The binder covers a long, mostly helical face of the phasin PhaP from a Paracoccaceae bacterium, where aromatic and aliphatic side chains lie among polar and charged ones. It is a 79-residue minibinder built from two helices joined by a loop. All structures and binding outcomes described here are computational predictions, not measurements.

Target sequence: MNNFQDYTKAFSNMASYLPLSPATMNDTYQKATANFEKAVNIALNATSEVVDINDRWAKDTLARAKDVAEEKPSPENMVKTMQDYASSSWEASAQYLASYTEVARKAQMDAVELAIGAAK

Starting binder sequence: MSEDELDDAVDDFFDALEEVFRRAFRAKLDEYRAVFGLLGDDDGVDALVEQFREFMRADRELRRDAKRELRRALREAAR

The two are predicted to dock like this:
């Protein structure tokens, strides 16, 4: 299923429940169109940030795998090498998932601000 | 618009964002499986899944907080 199609459908549904309905060609219609554009931009910005996070995360993961492969650990050092790799991988995952949380927080704050402005 | 219709719209908006996170994470999980498979270690994949479940719980708490703030702000604006 395409994320952008689901995203657009959900935001269209949200826009129709707020006073953003594009029912006429008057001032109400123009305000509704502007608010819909702002909602779409919030969603596109969040999606773009997630894509950027995943890109950095993928490069980081591959760099770690390459470092482990280049160490060529002896059997006696294998446990330590794998423990170090797991620990650094968990720390990286926690940092990138914390970045997801920041994207969610910003998008939620922007959506609240938009909804408050649309109600005026 | 009724309060129920506003609740539905807010839920639809945050459900769409949640789906973006789930799809992004699925792609990342596939990458971890490939890398750990090359190294012969699957324990890291299980740890990553649990970390994402913790993120999803935190995200749902953020959604609840955002919905409360929205309702509070709209009631104050109606005065």
């Amino acid at each position: 299923m395409n994320n952008f199609q689901d995203y657009t459908k959900a935001f269209s549904n949200m826009a129709s429940y707020l006073p953003l309905s594009p029912a006429t060609m008057n001032d109400t219609y123009q305000k509704a169109t502007a608010n819909f554009e702002k909602a779409v931009n919030i969603a596109l910005n969040a999606t773009s940030e997630v894509v950027d996070i995943n890109d950095r995360w993928a490069k980081d993961t591959l760099a770690r795998a390459k470092d482990v492969a280049e160490e060529k650990p002896s059997p006696e050092n294998m446990v330590k090498t794998m423990q170090d790799y797991a620990s650094s991988s968990w720390e990286a995952s926690a940092q990138y998932l914390a970045s997801y949380t920041e994207v969610a927080r910003k998008a939620q704050m922007d959506a609240v601000e938009l909804a408050i402005g649309a109600a005026k | 618009m009724s309060e129920d219709e506003l609740d539905d719209a807010v839920d639809d908006f945050f459900d769409a964002l949640e789906e973006v996170f789930r799809r992004a994470f699925r792609a990342k999980l596939d990458e971890y499986r490939a890398v750990f498979g090359l190294l012969g270690d699957d324990d890291g994949v299980d740890a990553l899944v649990e970390q994402f479940r913790e993120f999803m719980r935190a995200d749902r708490e953020l959604r609840r907080d955002a919905k409360r703030e929205l309702r509070r702000a709209l009631r104050e604006a109606a005065r």

Each variant is compared with the parent sequence, the best design up to that point. Mutated positions are always the binder's, while names such as W57 refer to the target unless marked as the binder's.

## Variant 1: positions 19 and 28

The mutations are E to R at position 19, which has no lasting target contact, and K to R at position 28, where lysine lies against W57 and hydrogen-bonds to its backbone and to T61. The variant underperforms in silico. Arginine 19 gains a salt bridge with D6, while arginine 28 rests against W57 and A58 without the lysine's hydrogen bonds. Those losses may outweigh the new charge pair.

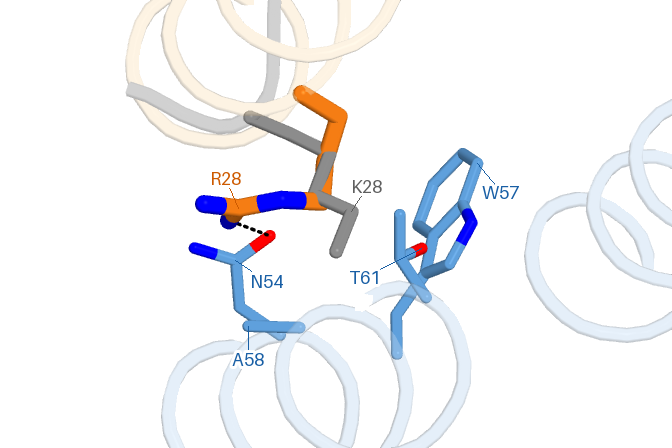
K to R at position 28 near target N54, W57, A58 and T61, with the old side chain gray, the new one orange and target residues blue. Each close-up shows one of several predicted models, with close polar atoms joined by dashes; the text goes by what most predictions agree on, which may be fewer bonds.

## Variant 2: positions 9 and 32

A to Q at position 9 replaces a small side chain against M14 and Y17. Y to H at position 32 replaces a ring that leans on W57 and hydrogen-bonds to it and to the S89 backbone. The predicted effect is strongly negative, and the binder cannot be placed reliably. Glutamine may crowd its site, or histidine may offer too little nonpolar surface.

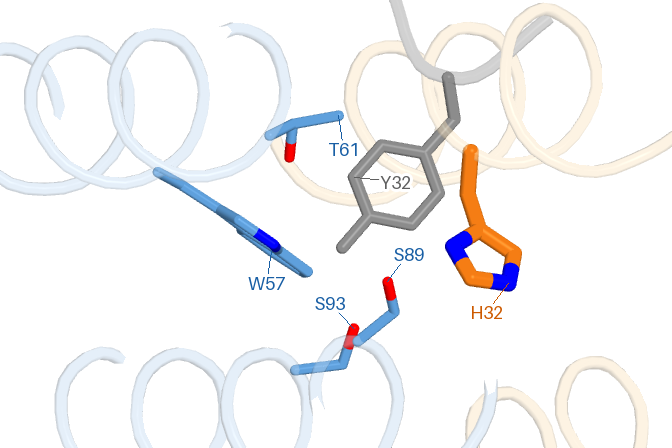
Y to H at position 32, with target W57, T61, S89 and S93.

## Variant 3: positions 13 and 55

This variant changes F to L at position 13, which contacts F11, M14, I42 and A111, and F to L at position 55, which contacts Y100 and T101. It is predicted to weaken binding greatly, and no dependable complex emerges. Leucine is still hydrophobic, so the size or flat shape of at least one ring probably matters.

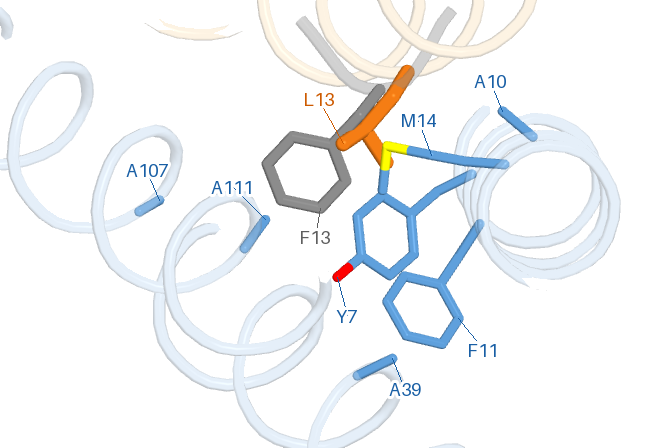
F to L at position 13, with target Y7, F11, M14 and A111.

## Variant 4: positions 6 and 24

L to M at position 6 alters a residue with no persistent target contact. A to E at position 24 alters one whose backbone hydrogen-bonds to N54. The pair is expected to hurt considerably, and the binding mode becomes uncertain. Where the backbone runs this close to the target, a long, charged side chain may lack room.

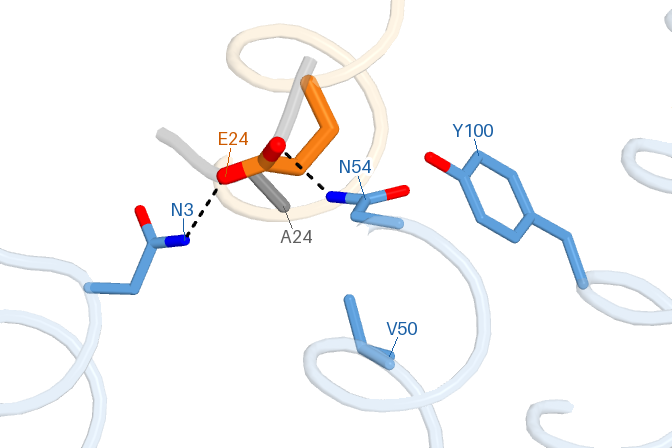
A to E at position 24, with target N3, V50, N54 and Y100.

## Variant 5: positions 13 and 23

F to D at position 13 removes the ring beside F11, M14, I42 and A111. R to K at position 23 changes a residue that contacts M1, hydrogen-bonds to its backbone and to N3, and forms a salt bridge with D6. The variant is predicted to diminish binding sharply, with no trustworthy placement. Lysine keeps its site's charge, so the likelier cause is a carboxylate in a nonpolar pocket.

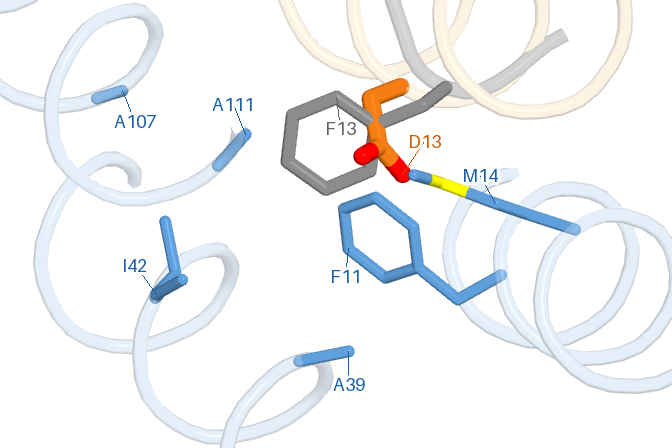
F to D at position 13, overlaid on the parent's pose, with target F11, M14, I42 and A111.

## Variant 6: positions 28 and 32

K to Q at position 28 and Y to V at position 32 replace residues that both touch W57 and hydrogen-bond to it, the lysine also reaching T61 and the tyrosine S89. The variant underperforms badly in silico and has no well-defined binding geometry. Valine has far less reach than tyrosine and suits helices less well, which may leave the surface around W57 poorly covered.

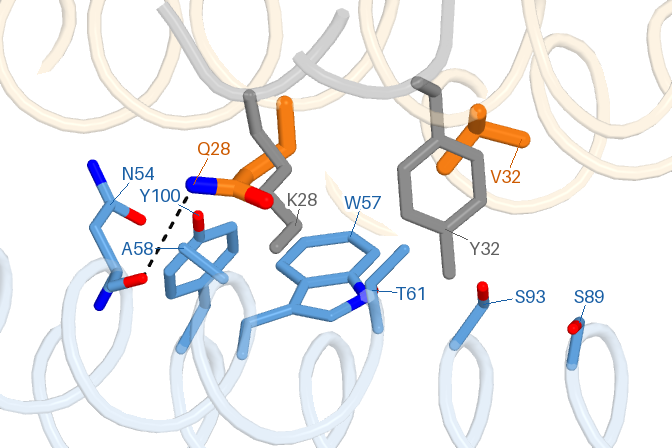
K to Q at position 28 and Y to V at position 32, with target N54, W57, T61 and S89.

## Variant 7: positions 23 and 55

R to L at position 23 removes the polar links to M1, N3 and D6, and F to S at position 55 removes the ring against Y100 and T101. The predicted effect is large and negative, leaving the complex unresolved. Serine cannot supply the ring's nonpolar surface, although the arginine's loss may also contribute.

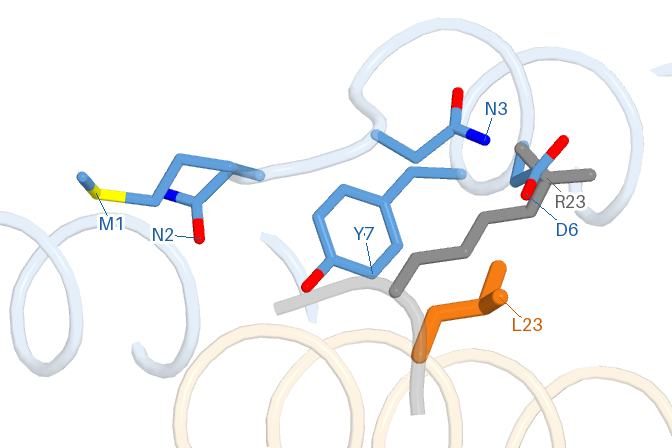
R to L at position 23, with target M1, N3, D6 and Y7.

## Variant 8: positions 44 and 52

The mutations are G to Y at position 44, which only grazes W90, and F to Y at position 52, which rests against Y100. They are predicted to weaken binding substantially, and no reliable arrangement is found. A bulky ring may not fit at the glycine's site, or the added hydroxyl at 52 may be buried without a partner.

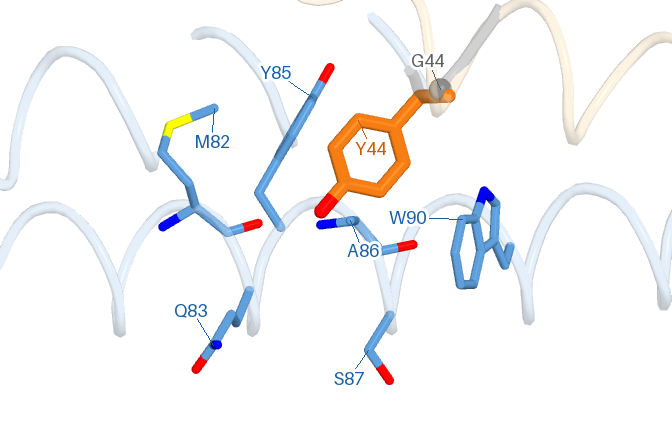
G to Y at position 44, overlaid on the parent's pose, with target Q83, A86, S87 and W90.

## Variant 9: positions 8 and 74

D to E at position 8 lengthens a residue with no regular target contact, and L to N at position 74 replaces one that brushes A115, I116 and A119. The variant is expected to hurt a great deal, and its placement is doubtful. Such light contacts do not explain the result, though asparagine could destabilize the binder's second helix.

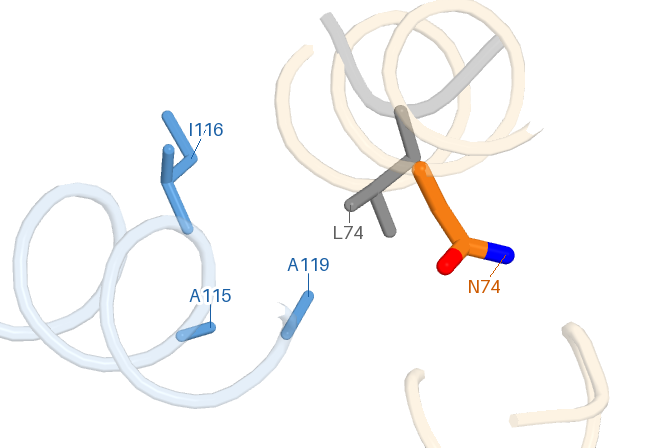
L to N at position 74, with target A115, I116 and A119.

## Variant 10: positions 13 and 69

F to I at position 13 changes the residue facing F11, M14, I42 and A111, while E to L at position 69 changes one without a consistent target partner. The predicted effect is strongly negative, with no credible complex. Leucine, aspartate and isoleucine at 13 all accompany large predicted losses, suggesting that the pocket prefers the ring, although each comes with a second mutation.

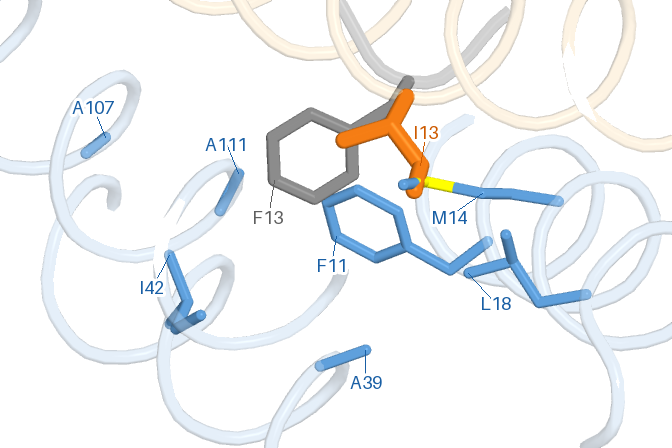
F to I at position 13, overlaid on the parent's pose, with target F11, M14, I42 and A111.

## Variant 11: positions 28 and 48

K to N at position 28 shortens the residue that hydrogen-bonds to T61 and the W57 backbone. L to M at position 48 changes another neighbor of W57. The variant is predicted to strengthen binding greatly and becomes the parent sequence.

Asparagine 28 stays against W57 and hydrogen-bonds to N54, while methionine 48 reaches W90 and S93. The binder's F25 now meets W57, and its Y32 gives up its hydrogen bonds to W57 and S89. A compact polar residue and a flexible nonpolar one may let the helices settle better around the two tryptophans, but their contributions cannot be separated.

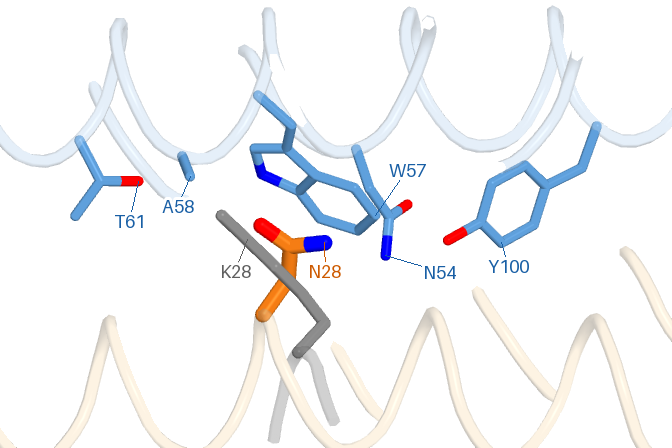
K to N at position 28, with target N54, W57, A58 and T61.

## Variant 12: positions 36 and 39

F to G at position 36 removes a ring against Y85, A86 and S89, and L to A at position 39 trims a side chain against M82 and Q83. The variant is predicted to diminish binding markedly. Glycine hardly reaches Y85, alanine has no stable contact, and the binder's Y32 and V35 lose A86 and T61. The end of the first helix appears to need nonpolar bulk, and glycine may also loosen it.

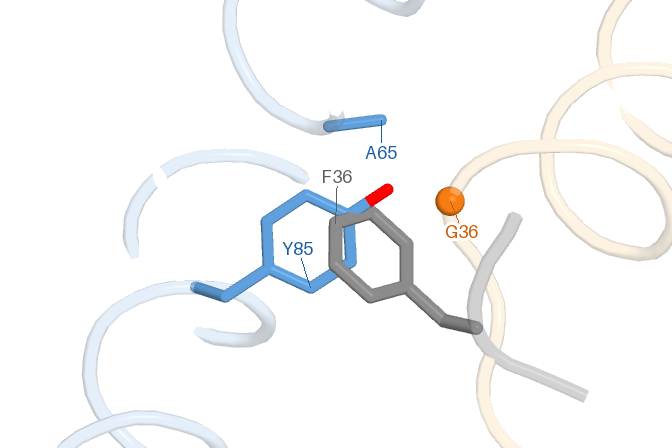
F to G at position 36, with the parent overlaid on the variant's pose, beside target A65 and Y85.

## Variant 13: positions 31 and 41

E to A at position 31 shortens a side chain lying along A58, T61 and L62. D to N at position 41 neutralizes a loop residue that skims Q83. The variant underperforms by a wide margin in silico, and its position on the target is uncertain. Glutamate's methylene groups may provide packing that alanine cannot.

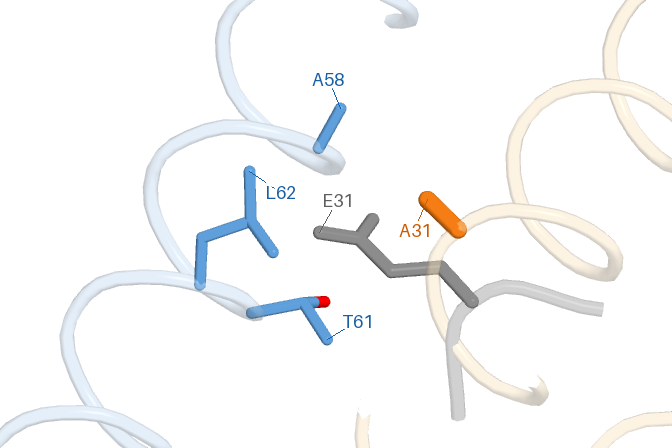
E to A at position 31, with target A58, T61 and L62.

## Variant 14: positions 14 and 48

F to T at position 14 replaces a ring against Q108 and A111, and M to R at position 48 replaces the contact with W90 and S93. The pair is expected to hurt severely and yields no convincing binding mode. Both mutations make nonpolar contact sites more polar, so either could be responsible.

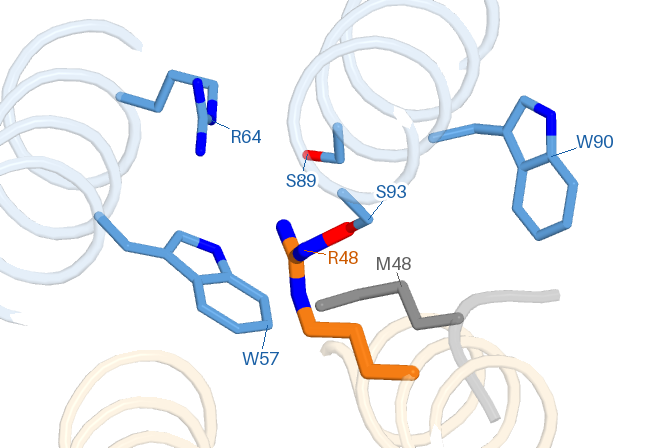
M to R at position 48, with target W57, S89, W90 and S93.

## Variant 15: positions 16 and 21

A to I at position 16 enlarges a residue beside D6 and Y7. F to M at position 21 replaces a ring seated among V50, Y100, V103 and A104. The predicted effect is large and negative, and the complex is poorly defined. Isoleucine may crowd a close approach, or methionine may fill the pocket less well than a rigid ring.

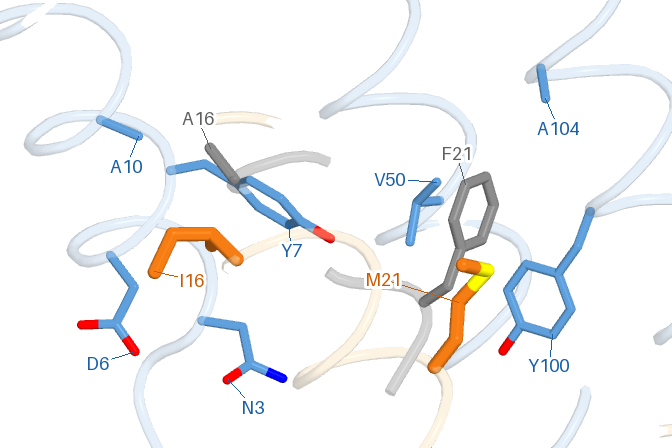
A to I at position 16 and F to M at position 21, with target D6, Y7, V50, Y100 and A104.

## Variant 16: positions 31 and 41

E to D at position 31 shortens the residue along A58, T61 and L62 while keeping its charge. D to L at position 41 changes the loop residue near Q83. The variant is predicted to weaken binding. Leucine gains a contact with M82, but aspartate no longer holds onto the target. Together with variant 13, this suggests that length matters at 31, although position 41 changes in both.

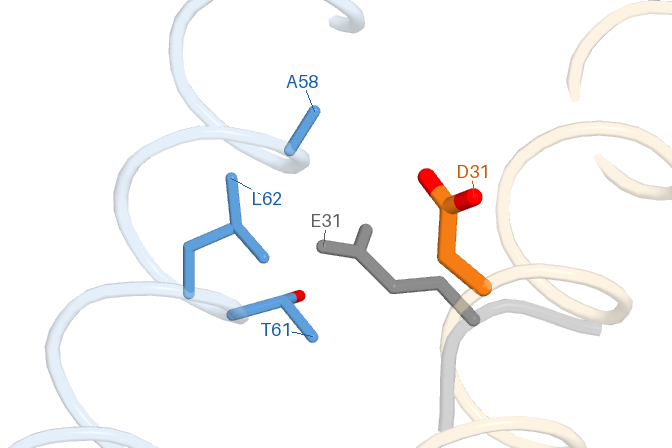
E to D at position 31, with target A58, T61 and L62.

## Variant 17: positions 12 and 24

D to E at position 12 extends a residue touching A10, and A to G at position 24 removes the methyl group where the backbone hydrogen-bonds to N54. The variant is predicted to boost binding and is carried forward as the parent sequence.

Glutamate 12 keeps A10, adds K9 and hydrogen-bonds to N13, while glycine 24 only lightly meets N54 and Y100. The binder's N28 trades its hydrogen bond with N54 for one with the A58 backbone, its F25 reaches L97, and its Q51 bonds to the A94 backbone. Longer reach at 12 or a closer fit at 24 could explain the gain, the latter agreeing with variant 4.

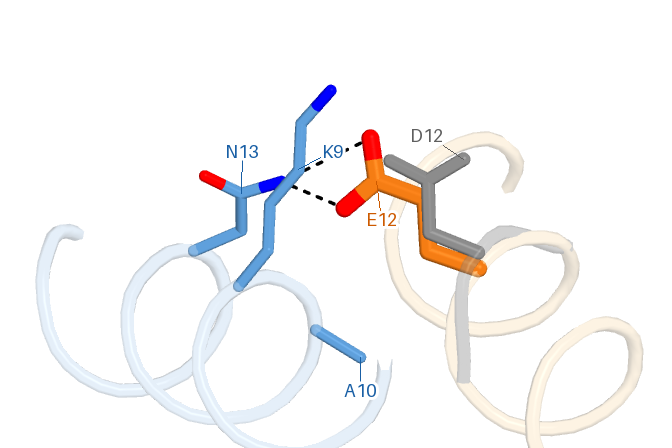
D to E at position 12, with target K9, A10 and N13.

## Variant 18: positions 8 and 23

The mutations are D to R at position 8, which has no lasting contact, and R to E at position 23, which in this parent only brushes M1, N2 and N3. The predicted effect is neutral, and the parent sequence is retained. Arginine 8 just reaches Y17, and glutamate 23 has no regular partner. Both sites appear peripheral here, which suggests that the accompanying mutations matter more in variants 5 and 7.

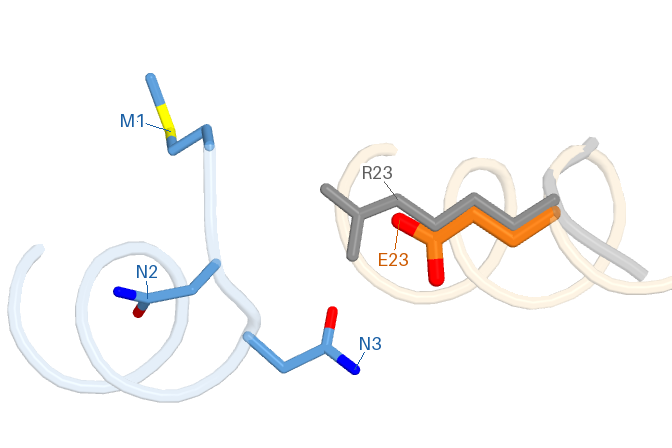
R to E at position 23, with target M1, N2 and N3.

## The best design

Variant 17 is the best overall. It carries D to E at position 12, A to G at position 24, K to N at position 28 and L to M at position 48. It far outperforms the starting binder in silico, with a confidently modelled interface.

Final binder sequence: MSEDELDDAVDEFFDALEEVFRRGFRANLDEYRAVFGLLGDDDGVDAMVEQFREFMRADRELRRDAKRELRRALREAAR

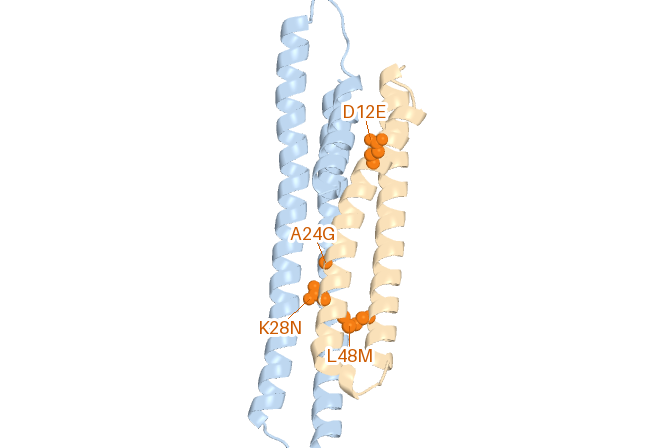
The final complex, with the target pale blue, the binder pale orange and side chains that differ from the start as orange spheres.

## What the target favors

Because mutations come in pairs, preferences at single positions remain inferences. The predictions favor an extended nonpolar interface carried by aromatic rings. Phenylalanine suits position 13 against F11, I42 and A111, position 14 against Q108, position 21 among V50, Y100, V103 and A104, and position 55 against Y100 and T101. Tyrosine at 32, phenylalanine at 36 and leucine at 39 cover the stretch from M82 to W90, and flexible methionine at 48 fits against W57, W90 and S93.

Between these anchors, the predictions favor small residues at 9, 16, 24 and 44, and a short amide at 28 beside W57. Glutamate is preferred to shorter residues at 12, where it reaches N13, and at 31, where it lies along A58, T61 and L62. Positions 8 and 23 appear to tolerate charge reversal in the final design.

The changes to avoid, according to these predictions, are shrinking the aromatic anchors, putting charge into nonpolar sites such as 13 and 48, and adding bulk where the helices approach the target closely.